# Fitting an antibody to a DUF503 protein

A loop tyrosine sits in the middle of this site, with an arginine and glutamates on neighbouring strands. The target is a bacterial DUF503 domain-containing protein, and the binder is an antibody Fv. All structures and binding outcomes here come from computation, not measurement.

Target: MQISICKINARIYASHSLKEKRRVISSIKDKVSSKYKVSIAEVGFLDSPQLTEIGISIVSNRSKHSESVIDKVLEYIEGNFPSIEVIEIDRETIGGF

Starting binder: VH: EVQLQESGPGLVKPSETLSLTCTVSGDSISNYNLNWIRQPPGRALEWMGYINYKGMPSYSLSLRSRITISRDTSKNQYSLRLSSVTAADTAMYYCALNGPGQPFGIYWGQGTTVTVSS VL: DIVLTQSPSSLSASVGDRVTITCRASESISFASISFLHWFQQKPGKAPKLLIYLASHLESGVPSRFSGSGSGTDFTLTISSLQPEDFATYYCQQVVILPFTFGQGTKLEIK

The two are predicted to dock like this:
Amino acid sequence: MQISICKINARIYASHSLKEKRRVISSIKDKVSSKYKVSIAEVGFLDSPQLTEIGISIVSNRSKHSESVIDKVLEYIEGNFPSIEVIEIDRETIGGF
Amino acid sequence: EVQLQESGPGLVKPSETLSLTCTVSGDSISNYNLNWIRQPPGRALEWMGYINYKGMPSYSLSLRSRITISRDTSKNQYSLRLSSVTAADTAMYYCALNGPGQPFGIYWGQGTTVTVSS
Amino acid sequence: DIVLTQSPSSLSASVGDRVTITCRASESISFASISFLHWFQQKPGKAPKLLIYLASHLESGVPSRFSGSGSGTDFTLTISSLQPEDFATYYCQQVVILPFTFGQGTKLEIK
Repeated sequence: MQISICKINARIYASHSLKEKRRVISSIKDKVSSKYKVSIAEVGFLDSPQLTEIGISIVSNRSKHSESVIDKVLEYIEGNFPSIEVIEIDRETIGGF
Repeated sequence: EVQLQESGPGLVKPSETLSLTCTVSGDSISNYNLNWIRQPPGRALEWMGYINYKGMPSYSLSLRSRITISRDTSKNQYSLRLSSVTAADTAMYYCALNGPGQPFGIYWGQGTTVTVSS
Repeated sequence: DIVLTQSPSSLSASVGDRVTITCRASESISFASISFLHWFQQKPGKAPKLLIYLASHLESGVPSRFSGSGSGTDFTLTISSLQPEDFATYYCQQVVILPFTFGQGTKLEIK
């Protein structure tokens, strides 16, 4: 069993309030989970109007598949949400379960 | 090598619009956050705003009502417009780039002086 | 807006001296275990030159006598042995929270 995890540290542009940031985050979560079979959540900076940490995970029997899905999710987020500016990506695949 | 050059009128009359262009060579501007920074004579540097690599502008609060930053990727140029200028807008103006998701590696132009005077 | 306060605003020093300049942020500029603070050197009539990025990383081509440290809200730039070409104005900048902001500057003069 393989688990791929990814943490995205990002700035949300044009957010004037925490409410506006949360709308962007909800849209990302809804569209990503609709298109990909991954778990996704905001995992840090929940009360920041401009900063966010987004966590993504996927379980698979093959690390090549789970890593490929993470790659596609990252491309999708970068390409389809003009208001997110990705600052750093931390990712890892954990096996032996 | 990425190189930047500011261009535009050095003298602007009060109440008119200051207009500057930054011409970039060595790489596509679509890879960068595209900044404008100014420095009044003998004063500190002031970040005015940028247009990010996705084409989304953001401006300092004090200038937000008067500033527009835009880009033209086909010419590899980006521009600054600052309306309703006063003597307080007299400064050296710099264009500057930084990579997306990479807060270092900023490239700067040489700067161009703009004087606001009758 | 995050205010960056540099200390001192100016100082006089001799060639060979060890110089320390501080930058204090009005709120934390650390995010993702990274401190988003840059140090610049500016000589009269010239564009600013990047010295230190992300609080502690030396920019390529910058002499090793320059170093940076700090995290959260408190940062320092150190010049271990001052050289004649180091007399300039130094600025800190934060690049984590829009609008990005600069410190007011520290002018380093020859004694």

H: and L: mark heavy- and light-chain residues, numbered sequentially along each chain; unprefixed residues are the target's. Each mutant is built on the running best and compared with it.

## H:S58→A + L:F100→Y

H:S58 rests against Y13, and L:F100 against R11. The computed call is that binding is flat. Alanine loses Y13 while tyrosine adds a hydrogen bond to R11, so the changes may cancel. Neither is kept.

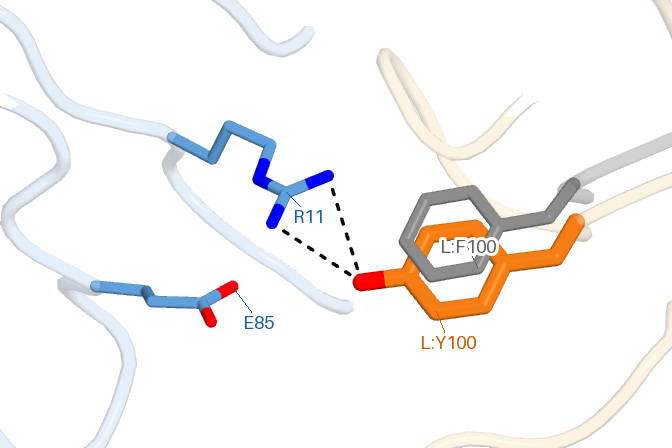
L:F100→Y near R11 and E85, with the old side chain gray, the new one orange and target residues blue. Here and below, any dashes link polar atoms that lie close in one sampled model; the text counts only contacts that most of the models share.

## H:S58→L + L:F100→Q

The same residues, touching Y13 and R11, change again. Predicted binding is on par with the running best, which stands. Leucine keeps Y13 and glutamine lets go of R11, suggesting the aromatic contact is dispensable here.

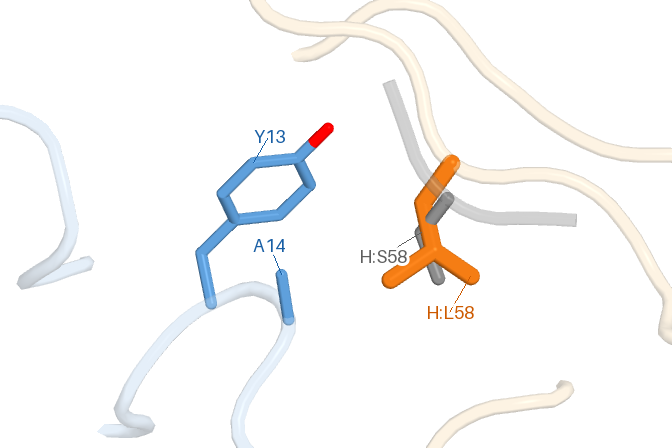
H:S58→L near Y13 and A14.

## H:P57→T + L:V95→T

H:P57 hydrogen-bonds to Y13 and L:V95 to R11, both through their backbones. The pair seems to help predicted binding and becomes the running best. Both bonds persist, and the contacts do not explain the gain.

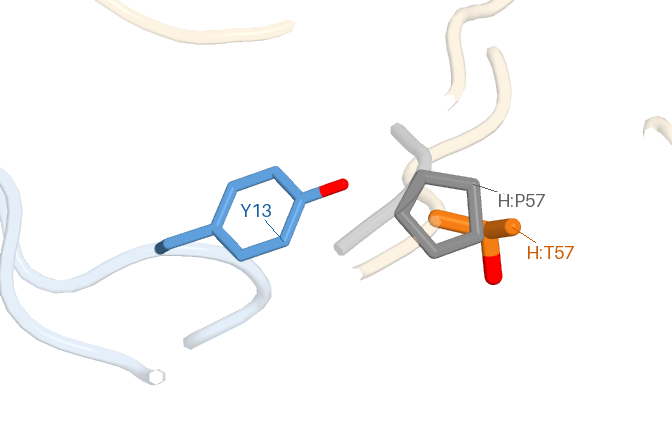
H:P57→T beside Y13.

## H:K54→R + H:P100→R

H:K54 forms a salt bridge with E78, touches P82 and bonds to the I84 backbone; H:P100 has no lasting contact. The modelled mutant grips less firmly and is dropped. H:R54 still reaches E78 but loses the salt bridge, H:Y53 loses its E78 bond, and H:R100 finds no partner. Disturbance around E78 may be the cost.

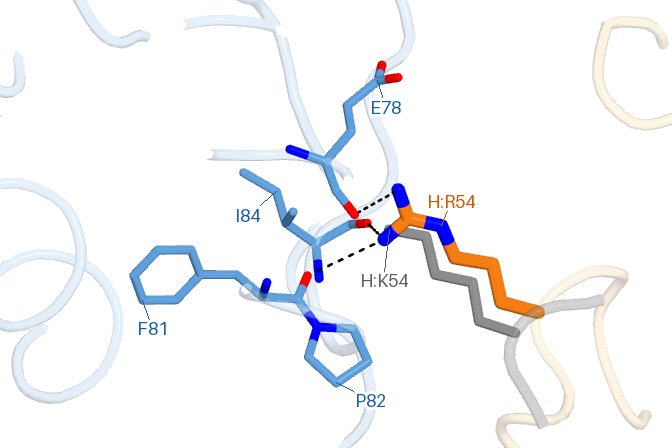
H:K54→R among E78, F81, P82 and I84.

## L:F31→I + L:I97→V

L:F31 nestles among N9, A10, F45, L51 and I87, while L:I97 meets Q50 and L51. Predicted binding is down, so both are discarded. Valine keeps its partners, but isoleucine retains only N9 and F45, probably covering this largely nonpolar patch less well than a ring.

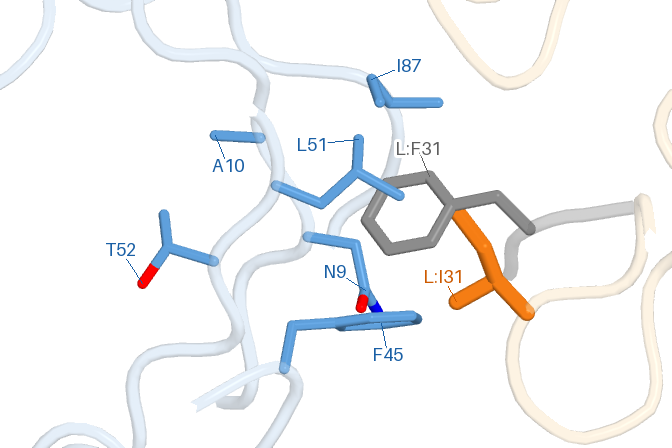
L:F31→I facing N9, A10, F45, L51 and I87.

## H:K54→Q + L:L98→Y

H:K54 engages E78, P82 and I84; L:L98 touches Y13 and bonds through its backbone to Q50. Modelled binding is about level, and the running best stays. Glutamine keeps only P82, while tyrosine spreads over R11, Y13 and Q50, perhaps offsetting the lost salt bridge.

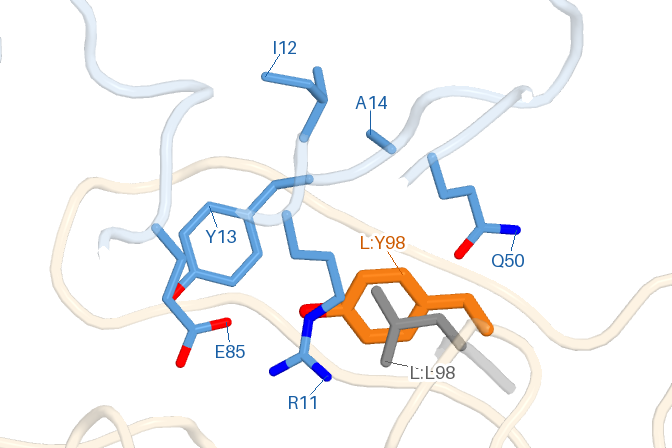
L:L98→Y near R11, Y13 and Q50.

## H:T57→P + H:S58→A

Both old residues make backbone hydrogen bonds to Y13, which H:S58 also leans against. The pair looks binding-neutral in prediction and is not kept. Neither replacement holds Y13, so these contacts seem to contribute little at this stage.

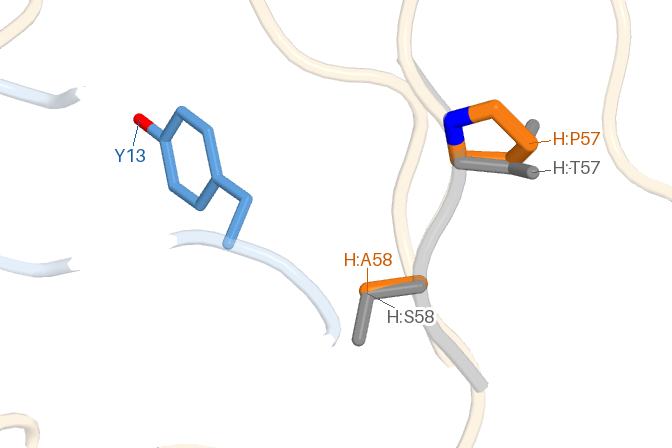
H:T57→P + H:S58→A beside Y13.

## H:M56→R + H:S58→A

H:M56 spans Y13 and P82, and both old residues bond to Y13 through their backbones. The predicted grip weakens, and the mutant is rejected. Arginine keeps only P82, and alanine loses Y13. Since H:S58→A appeared in level mutants, the likelier culprit is a charged group between two rings.

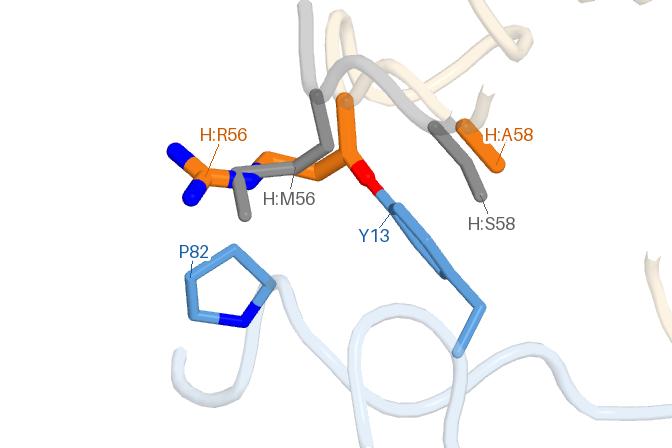
H:M56→R + H:S58→A near Y13 and P82.

## H:M56→I + L:F31→M

H:M56 lies across Y13 and P82, and L:F31 covers the patch around F45. Predicted binding is sharply down, and neither is retained. The complex cannot be modelled reliably, so there are no contacts to explain the loss or apportion blame.

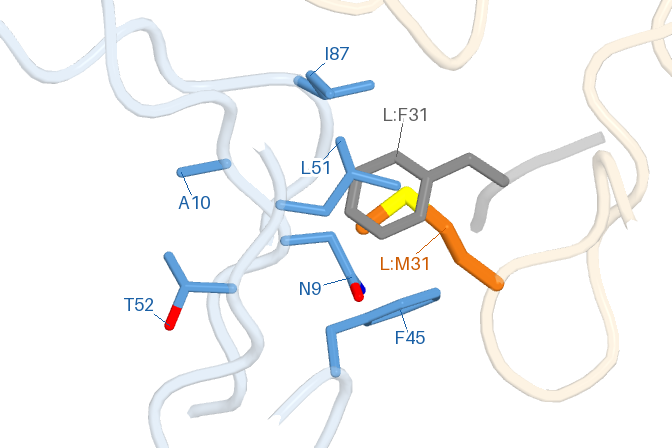
L:F31→M with N9, A10, F45, L51 and I87.

## H:Y53→F + L:I97→L

H:Y53 hydrogen-bonds to E78, and L:I97 touches Q50 and L51. The binder is predicted to be looser and is set aside. Leucine keeps both partners, but phenylalanine, lacking the hydroxyl, loses E78. The H:K54 salt bridge also goes, suggesting that the hydroxyl helps organize this corner.

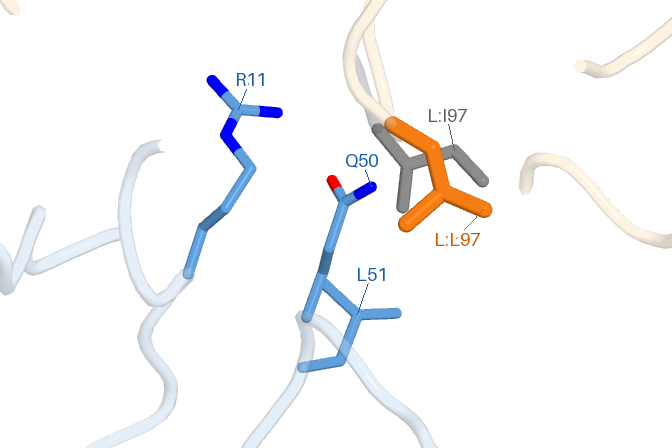
L:I97→L near R11, Q50 and L51.

## L:V96→L + L:L98→D

L:V96 bonds through its backbone to R11; L:L98 does so to Q50 and also touches Y13. The pair appears to improve predicted binding and becomes the running best. The longer L:L96 reaches L51, while L:D98 trades Y13 for an added hydrogen bond to Q50. Nonpolar packing, polar pairing or both could account for the gain.

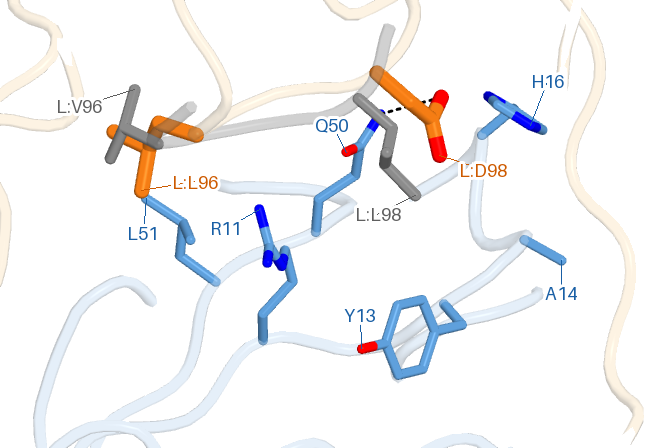
L:V96→L + L:L98→D near R11, Y13, Q50 and L51.

## H:N33→D + L:F31→V

H:N33 only grazes Y13, while L:F31 fills its patch around F45. The modelled mutant holds less firmly and is dropped. Aspartate still grazes Y13, valine loses A10 and L51, and the H:K54 salt bridge disappears. Incomplete coverage of the patch is again a plausible cause.

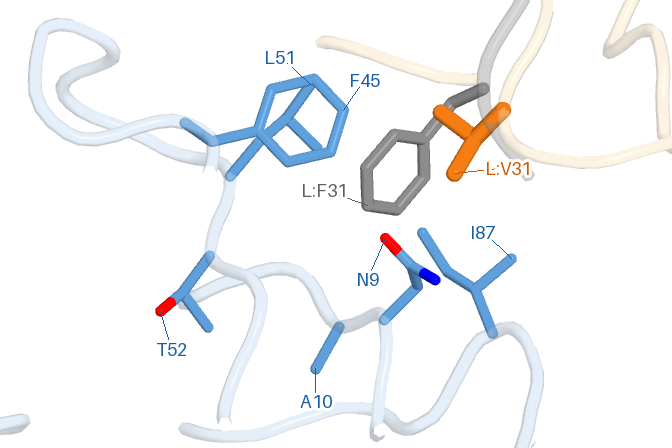
L:F31→V facing N9, A10, F45, L51 and I87.

## H:M56→V + H:P100→R

H:M56 now touches P82 and S83, and H:P100 just brushes E85. Predicted binding is up, making this the running best. Valine contacts Y13 and P82, and arginine forms a salt bridge with E78. H:N33 gains a hydrogen bond to Y13, and H:Y50 one to the A14 backbone. H:R100 found no partner when paired with H:K54→R, so its value probably depends on its surroundings.

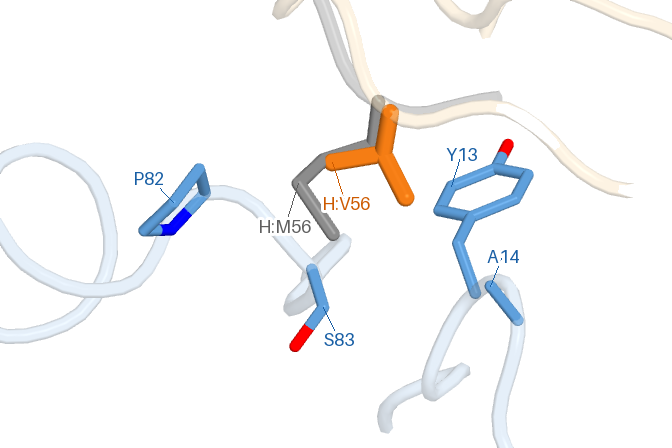
H:M56→V near Y13, A14, P82 and S83.

## L:T95→Q + L:I97→H

The L:T95 backbone bonds to R11, and L:I97 sits against Q50 and L51. The computed binder is much looser and is rejected. Glutamine loses R11 and histidine only skims its partners. The heavy chain's new bonds to Y13 and A14 also vanish, suggesting that the whole interface shifts.

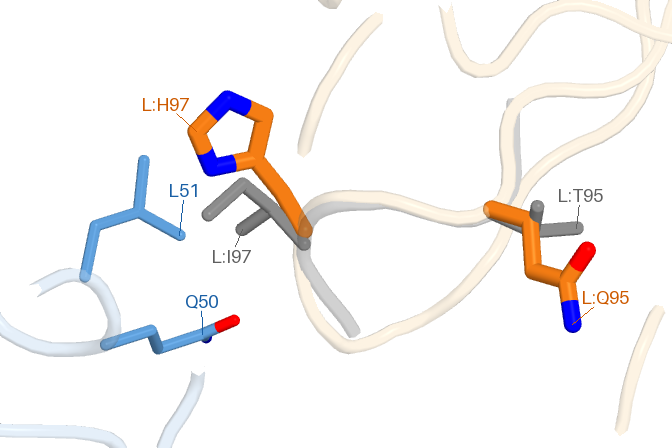
L:T95→Q + L:I97→H near Q50 and L51.

## H:T57→S + H:S58→V

H:T57 grazes A14, while H:S58 now touches A14 and hydrogen-bonds to H16. The pair seems to hurt predicted binding badly and is discarded. Serine still grazes A14; valine keeps A14 but loses H16, and nearby bonds to Y13 and A14 break. H:S58 was replaceable earlier, but its hydroxyl may matter now that it has a partner.

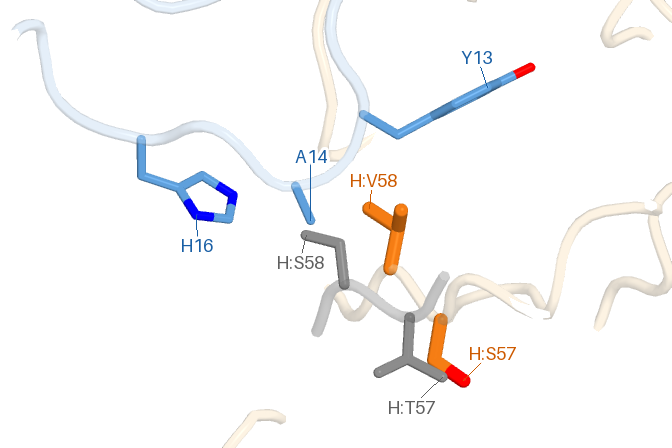
H:T57→S + H:S58→V near Y13, A14 and H16.

## H:K54→R + H:G101→K

H:K54 holds E78, P82 and I84, while H:G101 brushes E85. The modelled grip is about as firm, and the running best stands. H:R54 keeps P82 and the E78 backbone but loses I84 and the salt bridge; H:K101 finds no partner. H:R100, already paired with E78, may cushion the loss.

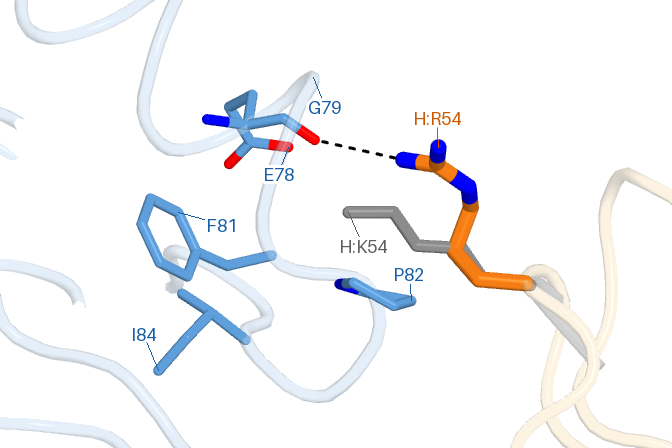
H:K54→R among E78, F81, P82 and I84.

## H:Y50→R + H:K54→P

H:Y50 lies against Y13 and bonds to the A14 backbone; H:K54 engages E78, P82 and I84. Predicted binding falls steeply, and neither is kept. Arginine still touches Y13 but brings positive charge close to R11, while proline keeps only P82. Repulsion and lost hydrogen bonds could both contribute.

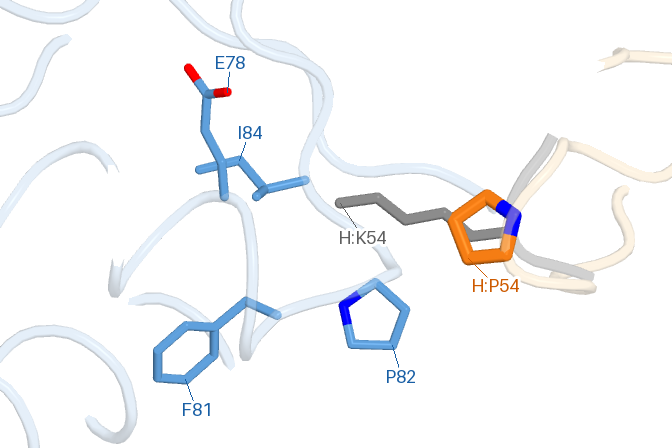
H:K54→P among E78, F81, P82 and I84.

## H:V56→A + L:F100→M

H:V56 bridges Y13 and P82, and L:F100 only skims R11. The binder is predicted to be far looser and is dropped. Methionine still skims R11, but alanine loses Y13, and bonds to A14 and H16 break. Alanine is probably too small, and a new salt bridge from L:D98 to R11 does not compensate.

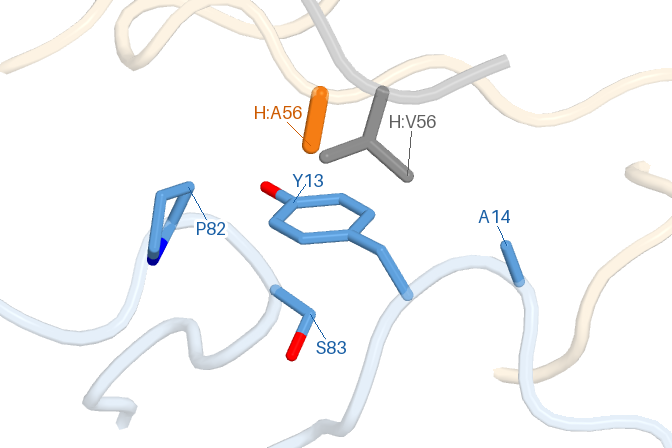
H:V56→A near Y13, A14, P82 and S83.

## The final design

The overall best carries H:M56→V + H:P57→T + H:P100→R + L:V95→T + L:V96→L + L:L98→D. It is predicted to bind far better than the start, with a confidently modelled interface.

Final binder: VH: EVQLQESGPGLVKPSETLSLTCTVSGDSISNYNLNWIRQPPGRALEWMGYINYKGVTSYSLSLRSRITISRDTSKNQYSLRLSSVTAADTAMYYCALNGRGQPFGIYWGQGTTVTVSS VL: DIVLTQSPSSLSASVGDRVTITCRASESISFASISFLHWFQQKPGKAPKLLIYLASHLESGVPSRFSGSGSGTDFTLTISSLQPEDFATYYCQQTLIDPFTFGQGTKLEIK

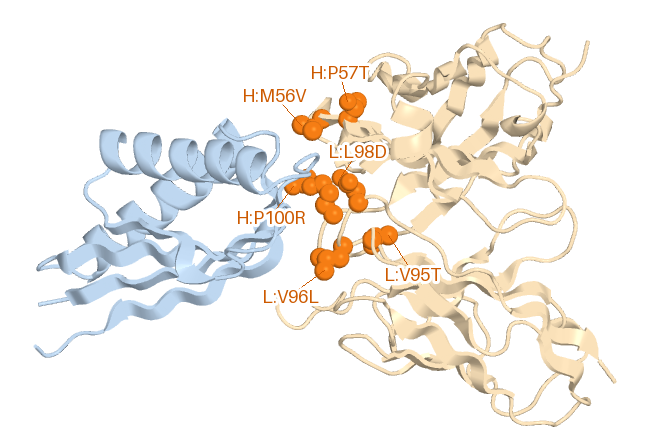
The whole final complex, with the target pale blue, the binder pale orange and the side chains that differ from the start as orange spheres.

## What this target wants

Because substitutions came in pairs, preferences at single positions are inferences. The predictions favor enclosing Y13 with H:N33, an aromatic H:Y50 and a compact nonpolar H:V56 that also reaches P82. Beside them, the small hydroxyl side chain of H:S58 suits H16. E78 favors hydrogen-bond donors and positive charge, supplied by H:Y53, H:K54 and H:R100, though the lysine can sometimes be replaced.

On the light chain, the predictions favor phenylalanine at L:31 for the patch around F45, and aliphatic L:L96 and L:I97 against L51. L:T95 offers its backbone to R11, and polar L:D98 meets Q50 and H16.

They argue against losing the L:F31 ring or the H:Y53 hydroxyl, and against positive charge at H:50, next to R11. They also disfavor arginine or alanine at H:56, where even isoleucine appears in a mutant with much weaker predicted binding.